The starting design is a 73-residue minibinder whose three helices rest against a mostly helical surface of its target, an OmpH family outer membrane protein from Gammaproteobacteria. All structures and outcomes here are computed predictions, and no binding has been measured.

Target sequence: MVFSNGVMAEVKIGYVNFGKLMEQSKQGESVRKSLEAEFRGRDQELSVSRDAILKLEEKLKNDGSIMSEANRVKLERDILSKKRDHNRQRDEYREDINIRRNEEVASLQKKVYEVIKQYSEKNQFDLVLTQPVLYASPTVEITDQVLAELNSAN

Starting binder: SPSPRDRLLEDFQARAEEVSARARAAAAAAGDDDEEKPQQAEFNALMDFIEDFMEDNDLGDDMFNVLLILLPV

Here is the predicted structure of the unmutated complex.
């Protein structure tokens, strides 16, 4: 094998933990607070529904052997009906929050990408990688610097 | 060096990708005769995983939305 004898060009490589930028940025916090506020009422309804079912299940467990058969059968039917209603409500909640999460995350990802690109161009990075990688040394790690840019932007 | 929190969330993301891949494979094997939509089945599996992950790591309720925004899209 013949090697060329010349000056080796240095390539400036950066690494970012994209998930950390999403999670720890002001913009990420704003998304989380917005989703929490938007779905708080439905979260509470699901919690109340679950607690009502658990209370009835505990009654069946503790009192089932001393109840009349008619009352035990009615309690079992009530539990099944409430579970069915709970599952419907939870599925609707999960469908709706998934749509809203995907919208908010797509917008947040775009913002984070734009800041990474701007920071990289300003600091003359040739390539910026994210997970998965097998190894990134501290010298290529720029997550905190990009996070500072995100948190200083308005 | 990565903080314990950074390692935890990296583990979460890696395992969430595995959950997503498994749910997609299961949906492909089931065809279209399941009344639950494939995307909804995947998201439901990811939501169940969030709940299990929070319990397994003793995470408070404030972590729910952190994990939610880190799920694969």
């Amino acid at each position: 094998m013949v090697f060329s004898n010349g000056v080796m060009a240095e390539v400036k490589i950066g690494y970012v933990n994209f998930g950390k930028l999403m999670e720890q940025s002001k913009q990420g916090e704003s998304v989380r607070k917005s989703l929490e506020a938007e779905f708080r009422g439905r979260d509470q309804e699901l919690s109340v529904s679950r607690d009502a079912i658990l209370k009835l299940e505990e009654k069946l467990k503790n009192d089932g052997s001393i109840m009349s058969e008619a009352n035990r059968v009615k309690l079992e039917r009530d539990i099944l009906s409430k579970k069915r209603d709970h599952n419907r409500q939870r599925d609707e909640y999960r469908e709706d929050i998934n749509i809203r999460r995907n919208e908010e995350v797509a917008s947040l990802q775009k913002k984070v990408y734009e800041v990474i690109k701007q920071y990289s161009e300003k600091n003359q990075f040739d390539l910026v990688l994210t997970q998965p990688v097998l190894y990134a040394s501290p010298t290529v790690e720029i997550t905190d610097q990009v996070l500072a840019e995100l948190n200083s932007a308005n | 060096s990565p903080s314990p929190r950074d390692r935890l969330l990296e583990d979460f993301q890696a395992r969430a990708e595995e959950v997503s891949a498994r749910a997609r494979a299961a949906a492909a094997a089931a065809g279209d005769d399941d009344e639950e939509k494939p995307q909804q089945a995947e998201f439901n599996a990811l939501m169940d995983f969030i709940e299990d992950f929070m319990e397994d790591n003793d995470l408070g309720d404030d972590m729910f939305n952190v994990l939610l925004i880190l799920l694969p899209v």

On binder helix 1, Arg5 and Asp6 form salt bridges with target Glu23 and Lys20. Helix 2 surrounds target Arg94 with Phe43, Met47, Asp48 and Glu51, while helix 3 and the tail reach target Arg32, Ile97, Arg101 and Val105. Each trial mutates the template, meaning the best binder so far.

Trial 1 makes Asp6→Glu, and predicted affinity is about the same. Both acids pack against target Lys20 and form a salt bridge with it, so the flexible lysine seems to accommodate either length. The template keeps Asp6.

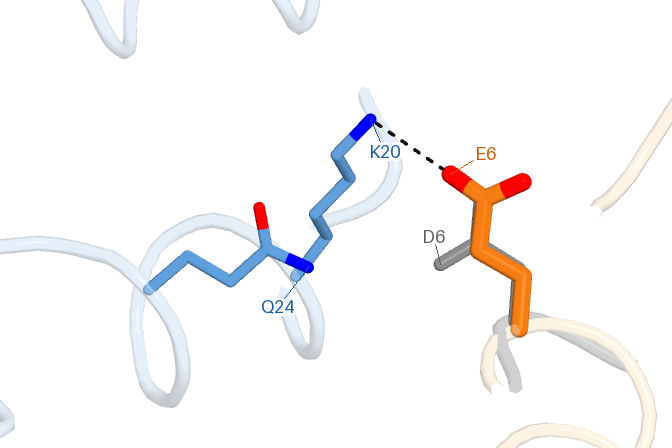
Asp6→Glu beside target Lys20 and Gln24, with the old side chain gray, the new one orange and target residues blue. Only one of the repeated predictions is pictured each time, with dashes for its possible hydrogen bonds; only those that persist from model to model count as bonds in the text.

In trial 2, Asn44→Asp is predicted to be harmless. This helix 2 position goes from grazing target Arg94 to sharing a backbone hydrogen bond with it, but binder Leu71 stops packing against target Arg101. The changes may offset each other, and the mutation is not kept.

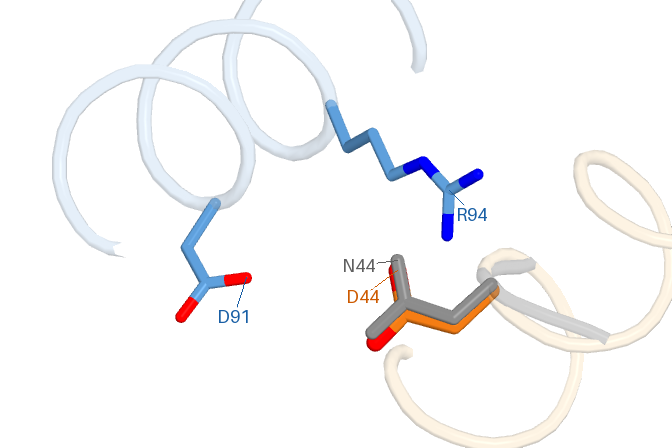
Asn44→Asp with target Asp91 and Arg94.

Trial 3 combines Phe43→Trp, Glu51→Pro and Leu70→Ile, which the calculation neither favors nor disfavors. Tryptophan retains packing with target Arg94, Ile97 and Asn98 and hydrogen bonds to the Arg94 backbone, though it and binder Leu71 lose their packing with target Arg101. Proline gives up the salt bridge to target Arg94, and Ile70 only brushes target Gly19. The Glu51 bridge appears dispensable here. The template stands.

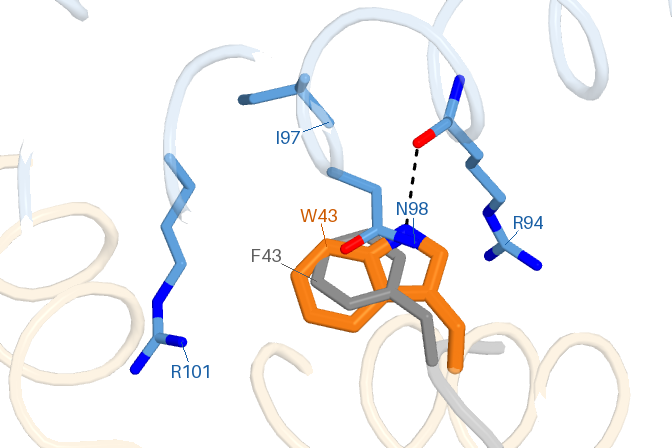
Phe43→Trp among target Arg94, Ile97, Asn98 and Arg101.

With Arg5→Met, Glu10→Tyr and Asp48→Tyr, trial 4 is predicted to bind far worse and is dropped. The old residues supply salt bridges to target Glu23 and Arg94 and, from position 10, hydrogen bonds to target Asn17 and Gln131. The variant cannot be placed reliably, plausibly because two helices lose charged anchors at once.

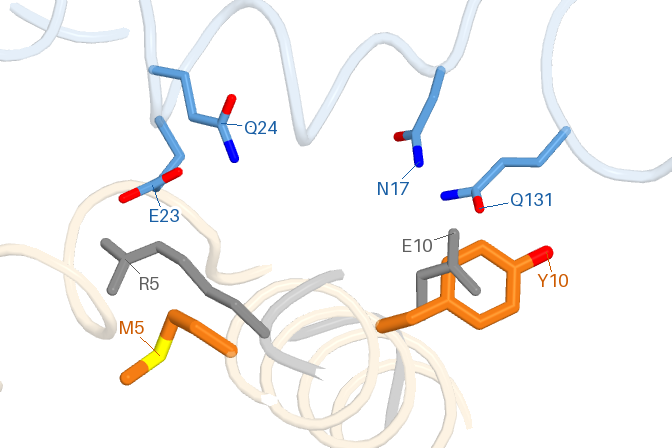
Glu10→Tyr and Arg5→Met near target Asn17, Glu23 and Gln131.

Trial 5 introduces Phe43→Leu, Asp48→Glu, Leu71→Ala and Pro72→Asp, and predicted affinity decreases sharply. In the template, Phe43 and both tail residues touch target Arg101, while Asp48 pairs with target Arg94. Smaller side chains at 43 and 71 may strip away packing, but with no dependable binding mode the cause is uncertain. None is retained.

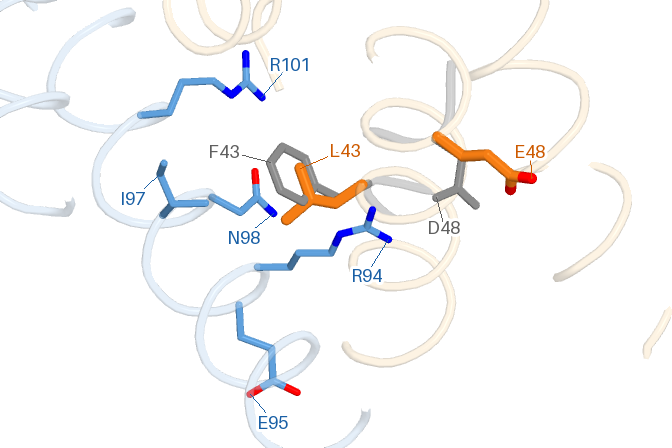
Phe43→Leu and Asp48→Glu, overlaid on the template's pose, near target Arg94, Ile97 and Arg101.

Trial 6, comprising Leu9→Val, Phe43→Tyr, Val66→Thr and Leu68→Val, is strongly disfavored by the calculation and discarded. Binder Leu9 and Val66 normally lie against target Glu23, and Phe43 and Leu68 cover target Ile97. The variant has no clear docking position. Valine is shorter than leucine and less suited to helices, so both packing and fold may suffer.

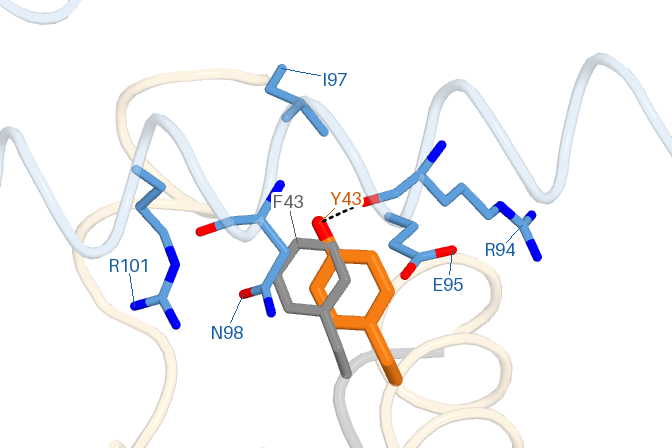
Phe43→Tyr beside target Arg94, Ile97, Asn98 and Arg101.

Glu10→Pro, Glu51→His, Phe64→Arg and Val66→Met make trial 7 much less likely to bind, by the model. Its placement is too uncertain to assign contacts. Proline may disrupt helix 1 while removing the hydrogen bonds to target Asn17 and Gln131, and arginine would put charge near target Tyr93 and Ile97. The starting design remains the template.

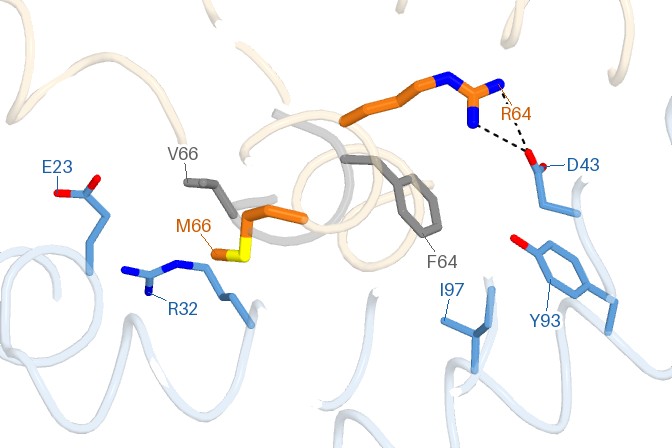
Val66→Met and Phe64→Arg with target Glu23, Arg32, Tyr93 and Ile97.

Trial 8 makes Val73→Gln, and predicted affinity increases. The terminal valine only skims target Arg101, Asn102, Val105 and Gln109, whereas glutamine packs against Val105. Its longer reach and polar tip may suit this largely polar edge. The variant becomes the template.

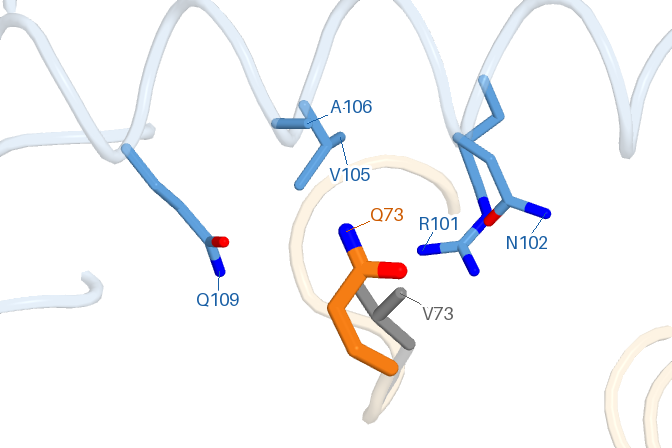
Val73→Gln near target Arg101, Asn102, Val105 and Gln109.

In trial 9, Asp6→Glu, Arg15→Gln, Asp58→Gly and Val66→Thr together are predicted to be harmless. Glu6 adds packing to the salt bridge with target Lys20, and Thr66 stays against target Glu23 while trading packing for a hydrogen bond at target Arg32. Positions 15 and 58 make no lasting target contact. The set is not adopted.

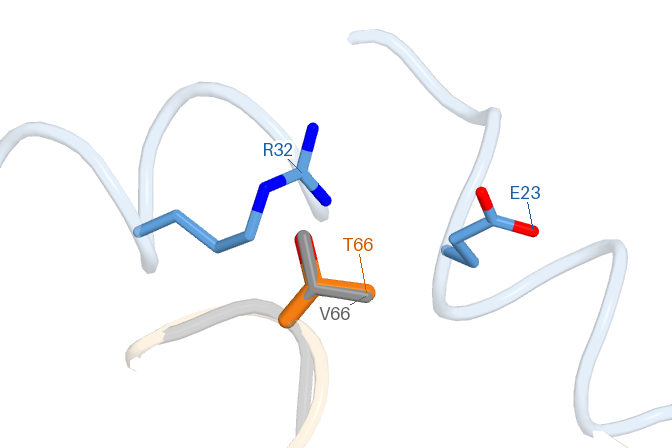
Val66→Thr with target Glu23 and Arg32.

Trial 10 applies Asp6→Glu alone to the current template, leaving predicted affinity essentially level. The salt bridge to target Lys20 persists with either acid, and the template is unchanged.

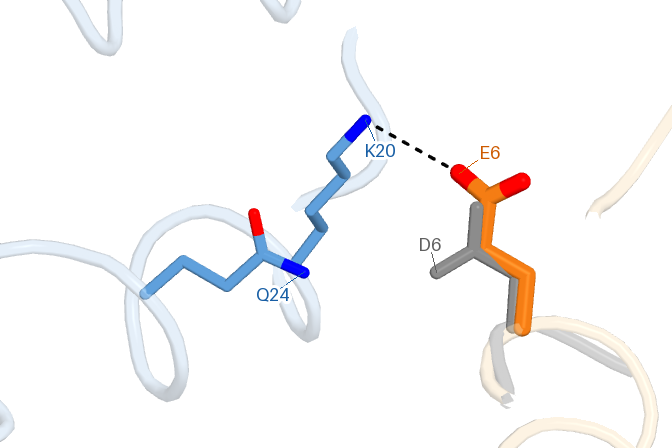
Asp6→Glu next to target Lys20 and Gln24.

Phe43→His, in trial 11, is predicted to be very harmful. Histidine hydrogen bonds to target Asn98 and the backbone of target Arg94, but loses phenylalanine's packing against target Ile97. Since this is the only mutation, the likely lesson is that new polar bonds cannot replace hydrophobic cover of Ile97. Phe43 stays.

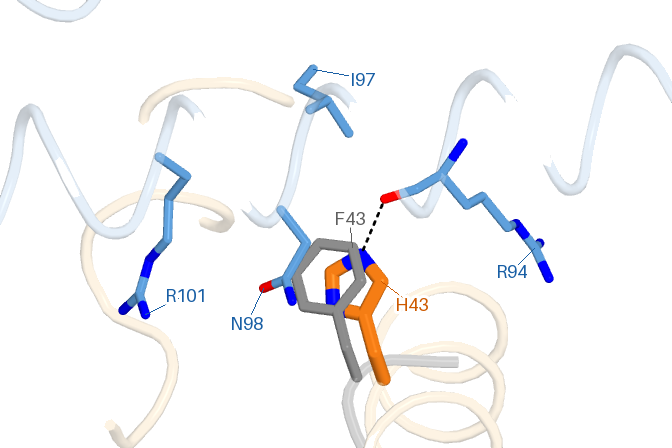
Phe43→His among target Arg94, Ile97, Asn98 and Arg101.

Trial 12 brings Met47→Leu, Phe64→Tyr and Asn65→Tyr, and is predicted to bind better. Leu47 packs against target Arg94 as methionine does. On helix 3, Tyr64 exchanges packing with target Ile97 for a hydrogen bond to target Tyr93, and Tyr65 extends the contact with target Arg32 across Leu35 and Glu36. Binder Gln40 gains hydrogen bonds to target Asn98 and the Arg94 backbone, although Arg94 loses its contacts with binder Phe43 and Glu51. Broader aromatic coverage could explain the gain, but no mutation is isolated. All three enter the template.

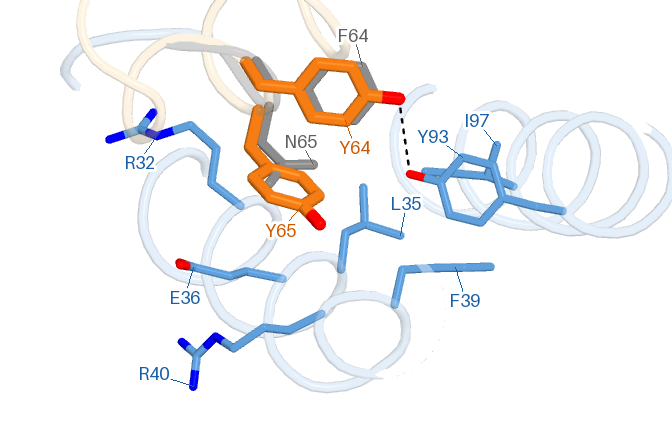
Asn65→Tyr and Phe64→Tyr with target Arg32, Leu35, Glu36, Tyr93 and Ile97.

For trial 13, Gln40→Phe, Phe43→Met, Asn44→Ile and Ile69→Val are heavily disfavored by the calculation. Phe40 lacks glutamine's hydrogen bonds, Met43 leaves target Ile97, and Ile44, like asparagine, hardly reaches target Arg94. Val69 gains a backbone hydrogen bond with target Arg101 but releases target Arg32. Binder Tyr64 and Val66 also lose contacts with target Tyr93 and Glu23. The losses probably add up, and the variant is set aside.

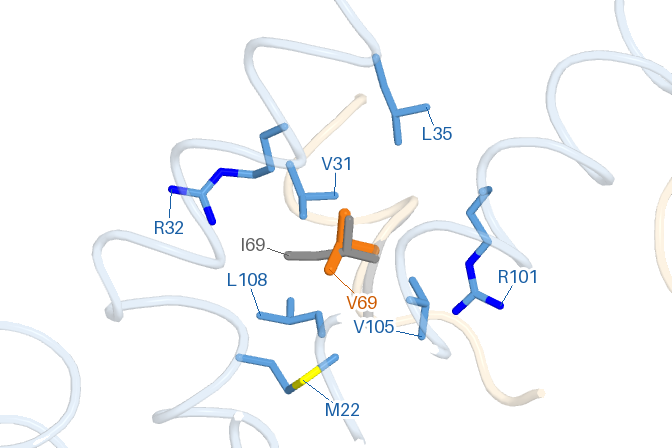
Ile69→Val near target Arg32, Arg101 and Val105.

Asp6→Gln, Glu10→Asp, Pro38→Val and Val66→Thr make trial 14 more likely to bind, by the model. Gln6 rests against target Lys20 without a salt bridge, Asp10 preserves the hydrogen bonds to target Asn17 and Gln131, and Thr66 keeps target Glu23 but loses Arg32. These contacts do not explain the gain. Position 38 has no steady partner, but removing proline may settle helix 2, where binder Gln39 now hydrogen bonds to target Asn98. All four mutations are carried forward.

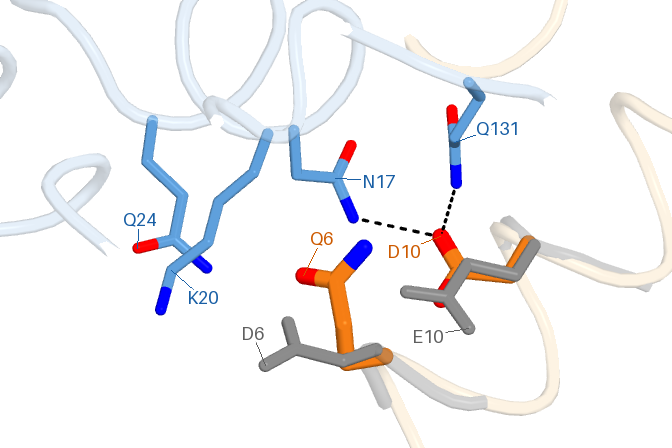
Asp6→Gln and Glu10→Asp beside target Asn17, Lys20 and Gln131.

Trial 15 makes Gln6→Arg, Asp48→Ser, Leu68→Arg and Ile69→Leu; predicted affinity decreases steeply. No trustworthy complex emerges. The arginines replace residues touching target Lys20 and Arg101, inviting repulsion, while serine cannot maintain the salt bridge to target Arg94. Packing at target Ile97 and Val105 may also suffer. The template is retained.

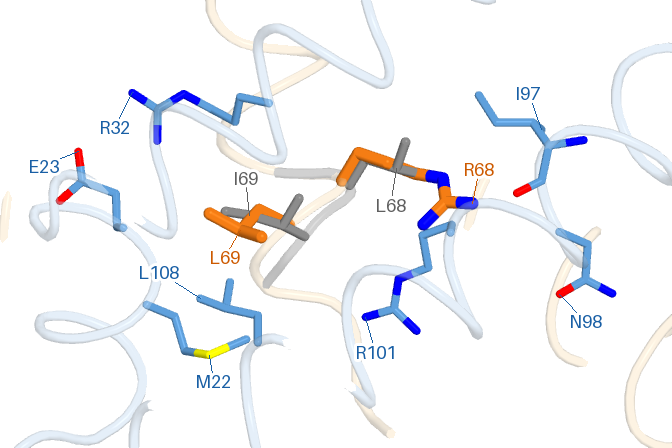
Ile69→Leu and Leu68→Arg, overlaid on the template's pose, near target Arg32, Ile97 and Arg101.

Trial 16, with Gln13→Asn, Phe43→His, Asn44→Arg and Tyr64→Met, is predicted to bind much worse. Arg44 gains a salt bridge to target Glu95, but His43 again misses target Ile97 and Met64 loses the hydrogen bond to target Tyr93. Asn13 gives up faint contacts with target Gly19 and Gln131, and binder Gln39 and Gln40 shed hydrogen bonds. The new charge pair apparently cannot compensate, and nothing is kept.

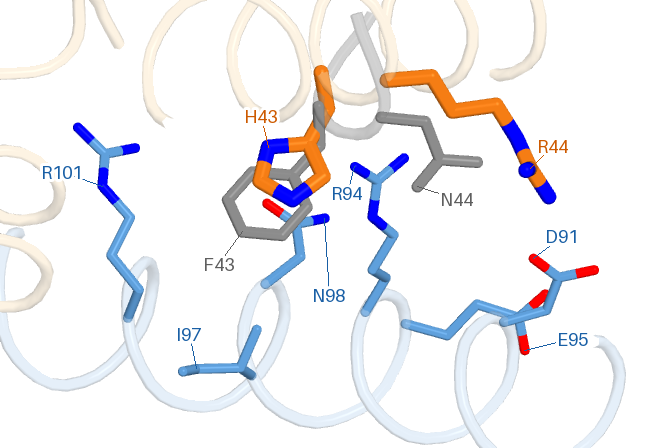
Phe43→His and Asn44→Arg with target Arg94, Glu95, Ile97 and Asn98.

The best design is that of trial 14, predicted to bind far better than the start. It carries Asp6→Gln, Glu10→Asp, Pro38→Val, Met47→Leu, Phe64→Tyr, Asn65→Tyr, Val66→Thr and Val73→Gln.

Final binder: SPSPRQRLLDDFQARAEEVSARARAAAAAAGDDDEEKVQQAEFNALLDFIEDFMEDNDLGDDMYYTLLILLPQ

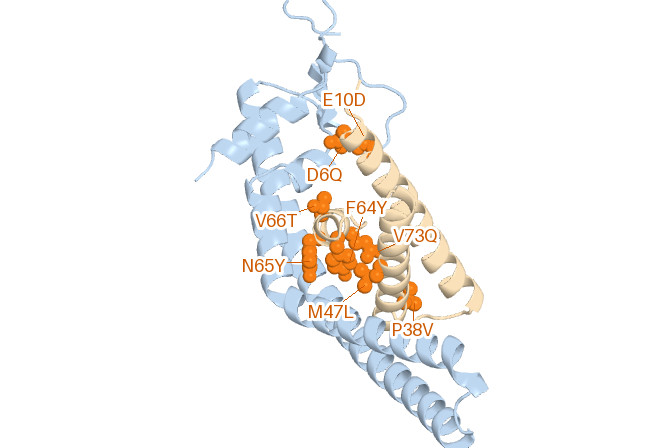
The final complex, with the target pale blue, the binder pale orange and side chains that differ from the start as orange spheres.

The predictions favor a hydrophobic center: phenylalanine at binder position 43 and leucine at 68 over target Ile97, with isoleucine at 69 against target Arg32 and Val105. Tryptophan at 43 is tolerated in one combination. Tyrosines at 64 and 65, reaching target Tyr93 and the helix bearing Arg32, are favored jointly with leucine at 47. Glutamine at 73 is favored on its own, although its packing does not persist in the final complex.

Around that center, the favored design keeps polar partners: binder Arg5 for target Glu23, an acid at 10 for target Asn17 and Gln131, glutamines at 39 and 40 for target Asn98, Asp48 for target Arg94, and backbone hydrogen bonds from 68 and 71 to target Arg101. Binder positions 6, 51 and 66 appear more forgiving. The clearest thing to avoid is histidine at 43. On the weaker evidence of combined mutations, the predictions also argue against removing several charged anchors together, shrinking the central hydrophobic side chains, or placing arginine opposite the target's basic residues.